# Substitutions in a nanobody designed against mitochondrial ribosomal protein L53

The starting design is a 125-residue nanobody (VHH) modelled against a 39S ribosomal protein L53, mitochondrial-like, from Myida. All structures, and all gains, losses and neutral effects, are computational estimates rather than measurements.

Target, possibly a single domain of the protein: MVFKPKHLSDIAKLSMVLKDFHLKPVKTLTFSFDPFESNTKSIRDCLQILTSKRVKREGAPRYKIDVRSDRSHPHIDVDFNDGHKIIFKTEHLKPYDVVSRLDVFCKAKDTSLGEADIALTKMAGKQKRKK

Starting nanobody: QVQLVESGGGSVQAGGSLRLSCAASGSISNIVLYGWFRQAPGKEREGVAALNAADGKAYYADSVKGRFTVSLDNAKNTVYLQMNSLKPEDTALYYCAAFDKNYLSNNHGHIFSYWGQGTQVTVSA

The two are predicted to dock like this:
Amino acid sequence: MVFKPKHLSDIAKLSMVLKDFHLKPVKTLTFSFDPFESNTKSIRDCLQILTSKRVKREGAPRYKIDVRSDRSHPHIDVDFNDGHKIIFKTEHLKPYDVVSRLDVFCKAKDTSLGEADIALTKMAGKQKRKK
Amino acid sequence: QVQLVESGGGSVQAGGSLRLSCAASGSISNIVLYGWFRQAPGKEREGVAALNAADGKAYYADSVKGRFTVSLDNAKNTVYLQMNSLKPEDTALYYCAAFDKNYLSNNHGHIFSYWGQGTQVTVSA
Repeated sequence: MVFKPKHLSDIAKLSMVLKDFHLKPVKTLTFSFDPFESNTKSIRDCLQILTSKRVKREGAPRYKIDVRSDRSHPHIDVDFNDGHKIIFKTEHLKPYDVVSRLDVFCKAKDTSLGEADIALTKMAGKQKRKK
Repeated sequence: QVQLVESGGGSVQAGGSLRLSCAASGSISNIVLYGWFRQAPGKEREGVAALNAADGKAYYADSVKGRFTVSLDNAKNTVYLQMNSLKPEDTALYYCAAFDKNYLSNNHGHIFSYWGQGTQVTVSA
């Protein structure tokens, strides 16, 4: 029987997800938090992970930091290049929860595979588009 | 890699003013926020003001809004806290802090990575 997920450390699970993680379909990441509150550990850790050199080398989105002073709860807003938007309310999410779910969305939207397939198809047809 | 040195603390009568300074030096190009915190005897450290280093936008705790102003002199890399209409409850040790997006300290459990040693403000009735 394989190791049950609840027996893996959060660090080990995160490391596994990060092995091929990318943000290519993401246009903008906005990190919103109140710096005076103590509920910011997860968004801080996510910020460190998502802005790391490892993640950036595959294509970095625009990073925005939205500082608040109204005791609002921390969240990460993800705006994808295709116009889709999602929000992670990080107060009760571990970094693994955020990164693993973001990985699923990014893999599903990965146009680099579709672009390669389209390029092969276009060798046969030329309706093109330009640019 | 970042050093923060506060100055300008002292004693003042209620209703008076003080201006605190925080000189920042070292590898400061990645600083996202500067912050001012304070800790009174027997109380937890609390946030007072923060300033976005890129656009100068300022943020304040409700207890100091309208009385305190935070600002940054980019030429001197110095953050100021102008404190007006001081009250005895403003008496505290005041700390400057900086958030570096590329370096997160595990000490303190806060987003701010670097902290000064503090400057005392005492407000007499």

Numbering is sequential along each chain and follows no antibody scheme. CDR3 lies against a target helix, with binder F99 on target L47, binder L104 on target R44 and Q48, and a backbone hydrogen bond between binder H110 and target R44. Binder I111 contacts target F33, P35 and R44, and binder F112 also meets P35.

In CDR1, binder V32 rests on target I65, and binder L33 on target F33, P35 and V67. Binder F37 (framework) and A50 (CDR2) meet target loop residue F36, while binder Y59 (CDR2) covers target V67. Every substitution is made in the binder, and each variant is built on and compared with the baseline, the best design up to that point.

## L33A/Y59I/G109W

The binder bearing L33A/Y59I/G109W is predicted to engage the target far less tightly than the baseline does. It cannot be placed reliably. Alanine shortens the CDR1 side chain that spans target F33, P35 and V67, isoleucine replaces the CDR2 ring on target V67, and tryptophan adds bulk where a CDR3 glycine grazes target R44. Lost hydrophobic contact and crowding are both plausible causes. The starting design remains the baseline.

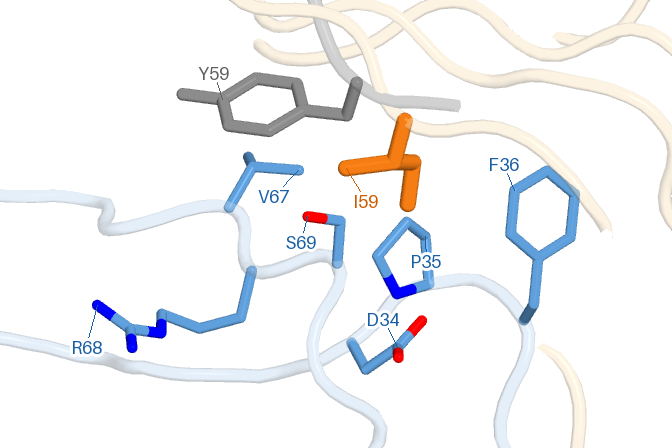
Y59I near target P35, F36 and V67, with the old side chain in gray, the new one in orange and target residues in blue. Throughout, dashed lines are the polar contacts of just the one model drawn; the text counts only contacts that most of the models share.

## D100S

For D100S, the model expects binding to rise. The CDR3 aspartate has no consistent target contact, whereas the serine forms a backbone hydrogen bond with target Q48, and neighbouring binder F99 gains packing against the same glutamine. A small, uncharged residue may let this stretch settle closer to the helix. D100S is carried forward.

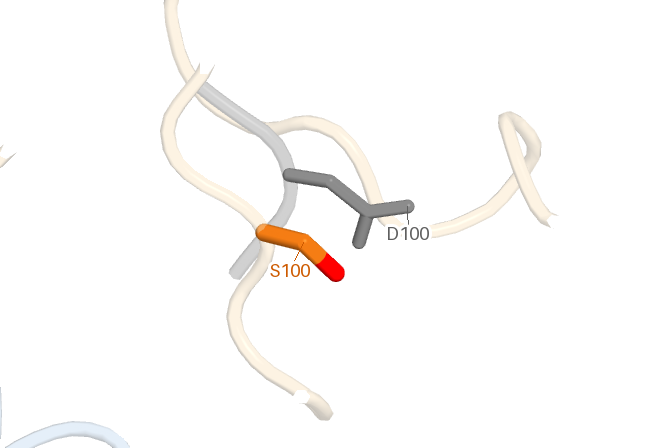
D100S, with no target residue close enough to be drawn.

## F99G

The computed change in binding for F99G is a large decrease. In the baseline, this CDR3 ring lies across target R44, L47 and Q48, and without it no dependable pose emerges. Phenylalanine probably anchors the loop by covering the leucine and the aliphatic parts of its polar neighbours, which glycine cannot do. The baseline is unchanged.

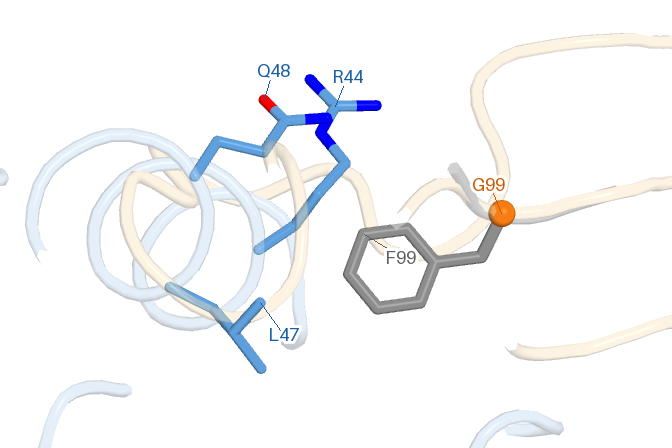
F99G laid onto the earlier design's pose, beside target R44, L47 and Q48.

## N52L/H108D/G109P

The N52L/H108D/G109P variant is predicted to leave the binder much better able to bind the target. In CDR2, leucine replaces an asparagine with no stable contact and packs against target V67, a suitably nonpolar partner. In CDR3, D108 makes a backbone hydrogen bond with target R44, which the histidine only brushes.

Binder P109 rests on target S38 and forms backbone-to-backbone hydrogen bonds with target T40 and K41, where glycine makes only marginal contact. Proline may hold the loop in a shape suited to this pairing. Binder N106 also gains a backbone hydrogen bond with target R44, and binder I111 reaches target T40, although binder L33 loses target F33 and V67. The individual contributions are unresolved, and all three substitutions join the baseline.

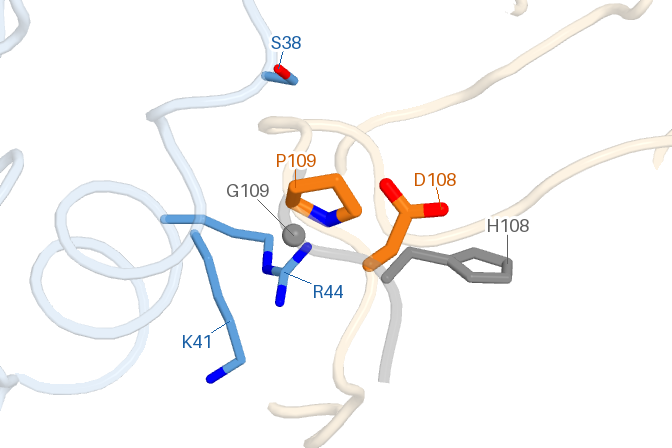
G109P and H108D with target S38, K41 and R44.

## N107Y/D108A/I111L

The binder bearing N107Y/D108A/I111L is expected to engage the target less tightly than the baseline does. Among these CDR3 residues, Y107 loses the asparagine's faint contact with target K41, while A108 keeps the backbone hydrogen bond with target R44. L111 preserves the isoleucine's packing on target F33, P35, T40 and R44, but not its backbone hydrogen bond with T40.

Binder P109 also loses target S38 and its backbone pairing with target T40, binder N106 gives up a hydrogen bond to target R44, and binder K101 approaches the like-charged target K56. The loop's fit appears to loosen, and the variant is dropped.

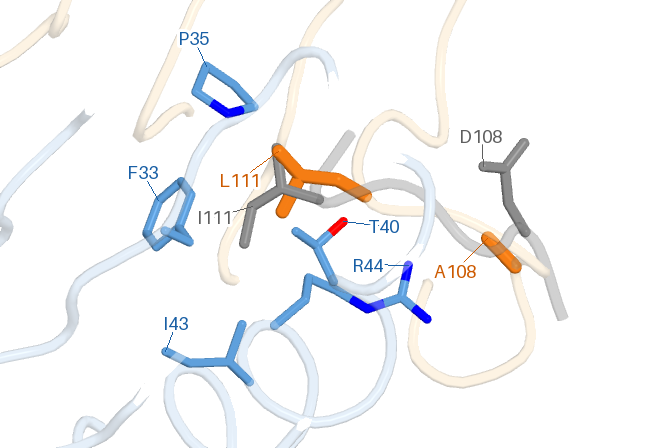
I111L and D108A with target F33, P35, T40, I43 and R44.

## F99H/N102D/D108T

For F99H/N102D/D108T, the model expects binding to fall sharply. The contacts explain little of this: binder H99 still lies on target R44 and L47, D102 keeps a backbone hydrogen bond with target Q48, and T108 hydrogen-bonds to R44 in place of the aspartate's backbone interaction. Binder N106 loses its backbone bond with R44, while binder L33 and F37 gain target F33 and F36, respectively. The more polar histidine may suit target L47 poorly, but its effect is not isolated. The baseline stands.

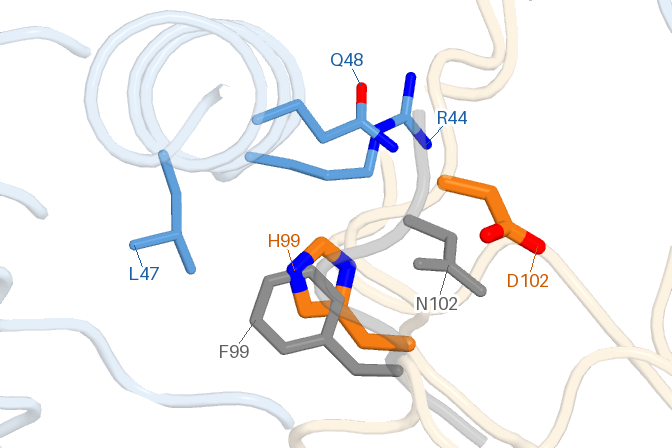
F99H and N102D with target R44, L47 and Q48.

## N106D

The computed change in binding for N106D is a decrease. The CDR3 asparagine hydrogen-bonds to target R44 through both backbone and side chain. Aspartate trades these interactions for a salt bridge with R44 and a backbone hydrogen bond with target K41, and binder K101 moves near target K56. An exposed salt bridge may not repay the lost hydrogen bonds and the added repulsion. Asparagine is retained.

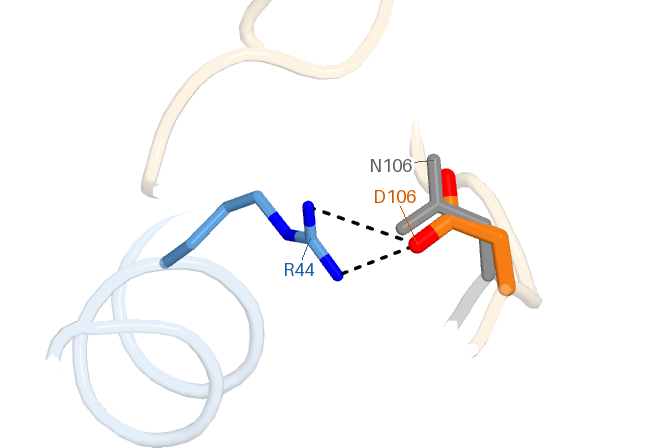
N106D with target R44.

## K101R/F112L

The K101R/F112L variant is predicted to leave the binder far less able to bind the target. Its placement is too uncertain to assign contacts. Arginine enlarges a cationic CDR3 residue that skims target L47, Q48 and T51, and leucine removes the ring resting on target P35. Aromatic rings stack well against proline, so that loss may matter, though either substitution could be responsible. Neither is kept.

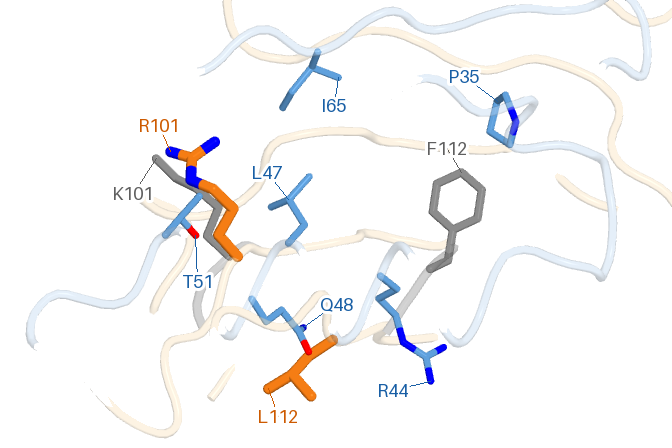
K101R and F112L laid onto the earlier design's pose, with target P35, R44, L47, Q48, T51 and I65.

## S113R

The binder bearing S113R is predicted to engage the target less tightly than the baseline does. Arginine forms a hydrogen bond with target Q48, which the CDR3 serine scarcely reaches, and binder F37 gains contact with target F36. However, binder K101 again approaches target K56. Extra positive charge near a helix that carries target R44 may outweigh the new contacts. Serine stays.

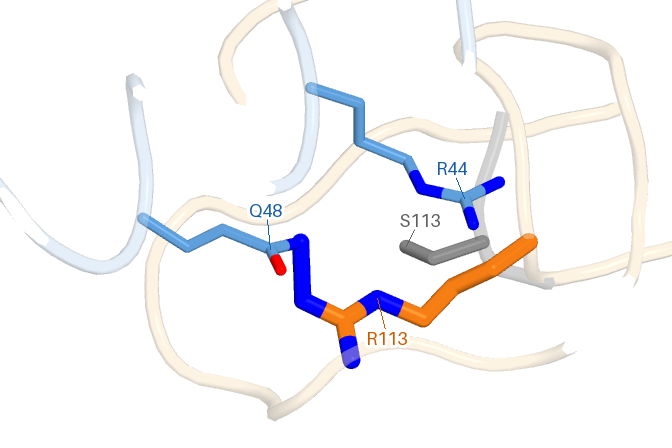
S113R with target R44 and Q48.

## F99P

For F99P, the model expects binding to fall steeply. The phenylalanine's packing on target R44 and L47 gives way to an unresolved pose. Proline is largely nonpolar, but it lacks the ring's reach and constrains the backbone. Together with F99G, this suggests a need for a large hydrophobic side chain here, and F99 is retained.

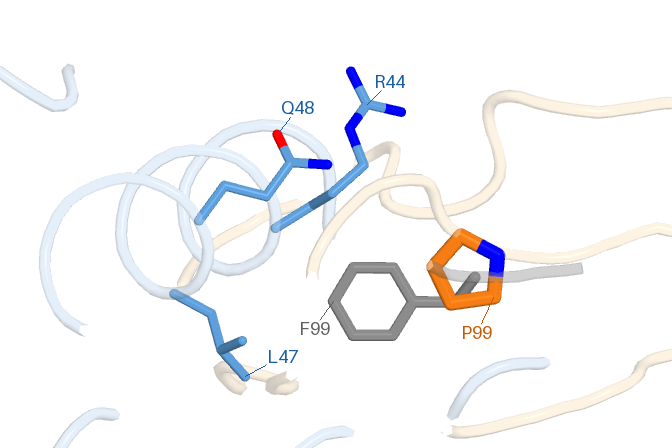
F99P laid onto the earlier design's pose, beside target R44, L47 and Q48.

## F99R/K101R/N107S

The computed change in binding for F99R/K101R/N107S is a large decrease. No credible complex is obtained. R99 puts a positive charge where phenylalanine covers target R44 and L47, R101 keeps one beside target L47, Q48 and T51, and S107 shortens a residue that grazes target K41. Earlier results at binder position 99 make F99R a likely contributor. The baseline does not change.

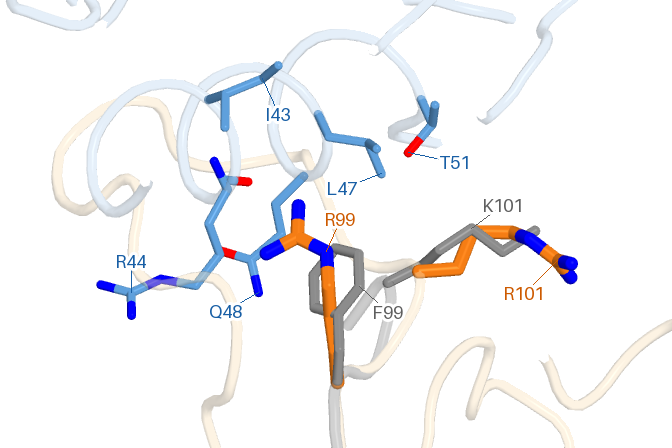
F99R and K101R laid onto the earlier design's pose, with target I43, R44, L47, Q48 and T51.

## Y103S/F112L

The Y103S/F112L variant is expected to leave the binder much less able to bind the target. It removes two CDR3 rings, binder Y103 from target Q48 and binder F112 from target P35, and yields no reliable pose. The smaller replacements probably cover these surfaces poorly. F112L has now appeared in two sharply unfavourable predictions, although never alone. Both aromatic residues stay.

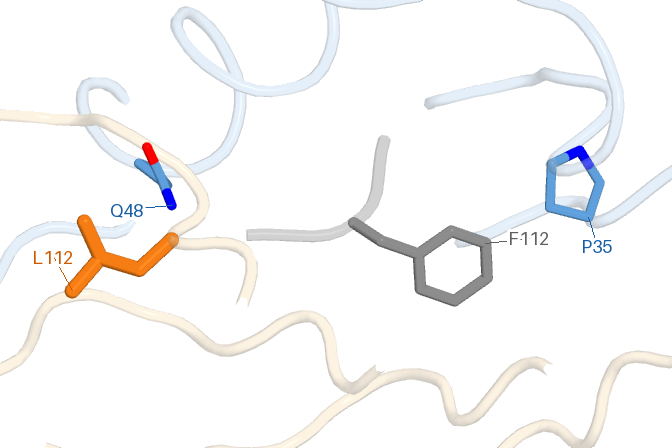
F112L laid onto the earlier design's pose, with target P35 and Q48.

## K101L/N102R

The binder bearing K101L/N102R is predicted to engage the target more tightly than the baseline does. Binder L101 packs against target L47, which the lysine only skims, and removes the charge that nears target K56 in several earlier variants. Binder R102 loses the asparagine's backbone hydrogen bond with target Q48 and finds no lasting partner. The leucine pairing is the more evident explanation, but the substitutions are not tested separately. Both are carried forward.

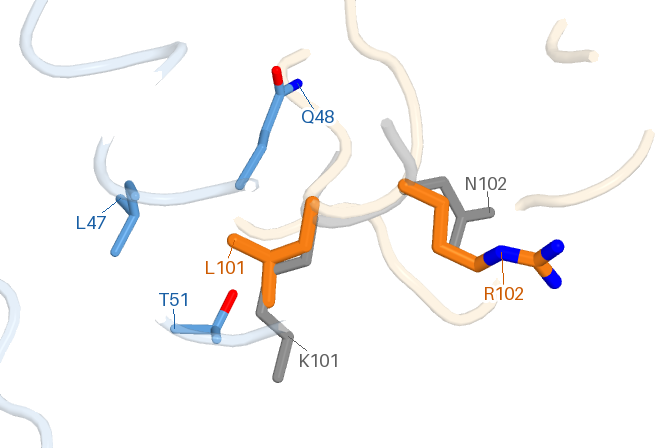
K101L and N102R with target L47, Q48 and T51.

## L104P/N106D/F112Y

For L104P/N106D/F112Y, the model expects binding to drop substantially. The pose cannot be established. Proline constrains CDR3 where leucine now lightly touches target Q48, aspartate replaces the asparagine hydrogen-bonded to target K41 and R44, and tyrosine adds a hydroxyl to the ring on target P35. N106D alone is unfavourable in an earlier baseline, and the other two may compound its effect. None is adopted.

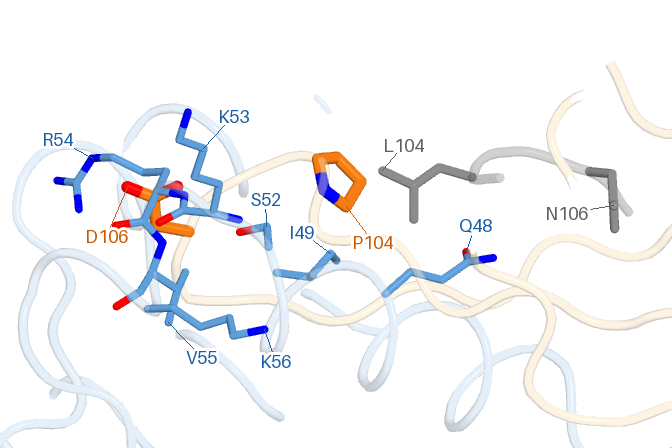
N106D and L104P laid onto the earlier design's pose, with target Q48, S52, K53, R54 and K56.

## Y59H/L101F

The computed change in binding for Y59H/L101F is a large decrease. Binder H59 leaves the tyrosine's partner, target V67, for target S69 and D70, hydrogen-bonding to S69. Binder F101 contacts target I65 instead of L47. Binder L33 regains target V67, but binder S100 loses its backbone hydrogen bond with target Q48. These exchanges suggest a shift to a poorer fit, which either substitution could drive. The baseline is retained.

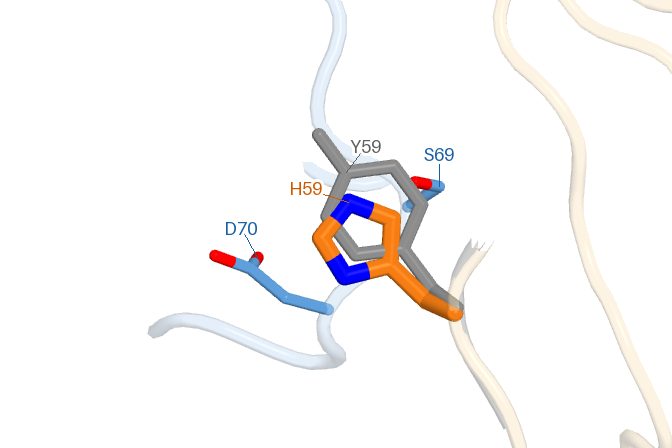
Y59H with the old binder laid onto the new pose, beside target S69 and D70.

## N107Y

The N107Y variant is predicted to leave the binder about as able to bind the target as before. Like asparagine, tyrosine only brushes target K41, so this CDR3 position appears peripheral. The loss predicted for N107Y/D108A/I111L therefore more likely stems from D108A or I111L, although the baselines differ. The substitution is not carried forward.

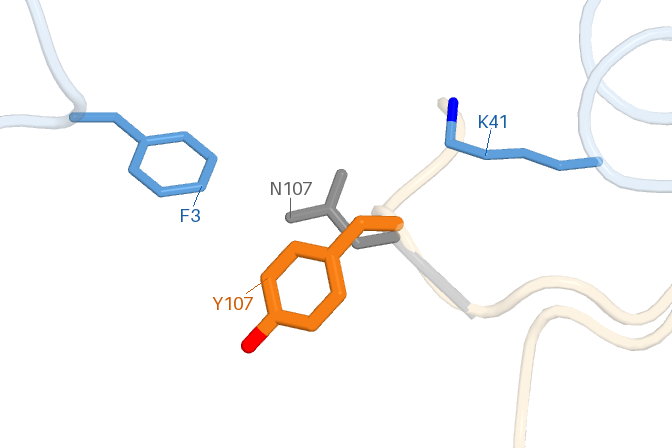
N107Y with target F3 and K41.

## Final design

The best design carries N52L/D100S/K101L/N102R/H108D/G109P. It is predicted to bind far better than the starting nanobody, and its interface is modelled with confidence.

Final nanobody: QVQLVESGGGSVQAGGSLRLSCAASGSISNIVLYGWFRQAPGKEREGVAALLAADGKAYYADSVKGRFTVSLDNAKNTVYLQMNSLKPEDTALYYCAAFSLRYLSNNDPHIFSYWGQGTQVTVSA

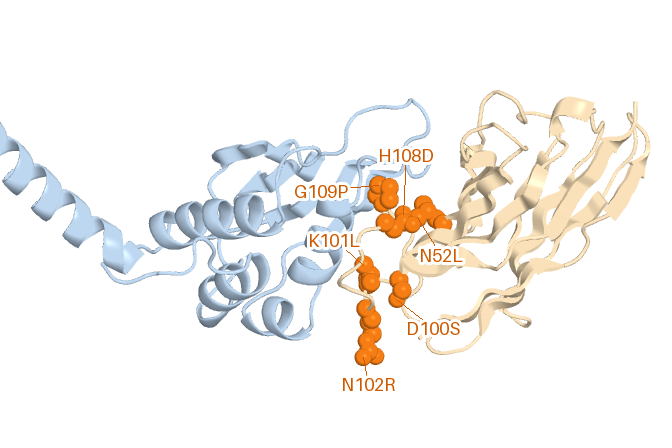
The whole final complex, with the target in pale blue, the binder in pale orange and the side chains that differ from the start as orange spheres.

## What the predictions favour

The predictions favour hydrophobic cover on the target helix around L47. Binder F99 has the clearest support, and it is accompanied by leucine at 101 and a small, neutral serine at 100 that hydrogen-bonds through the backbone with target Q48. Around target S38, T40, K41 and R44, they favour a CDR3 shaped for backbone hydrogen bonding, with binder N106, D108, P109 and H110.

The remaining surface appears to suit nonpolar and aromatic partners: binder I111 on target F33 and P35, binder L33 and F112 on P35, binder L52 and Y59 on target V67, binder V32 on target I65, and binder F37 and A50 on target F36. Evidence for these comes from combined substitutions or from contacts alone.

The predictions disfavour removing the ring at binder position 99, aspartate at 106 and arginine at 113. Less certainly, they argue against replacing F112 or keeping a positive charge at 101, whereas position 107 tolerates tyrosine. A new salt bridge or hydrogen bond does not by itself improve predicted binding, and the favoured designs pair close hydrophobic packing with a well-seated CDR3 backbone.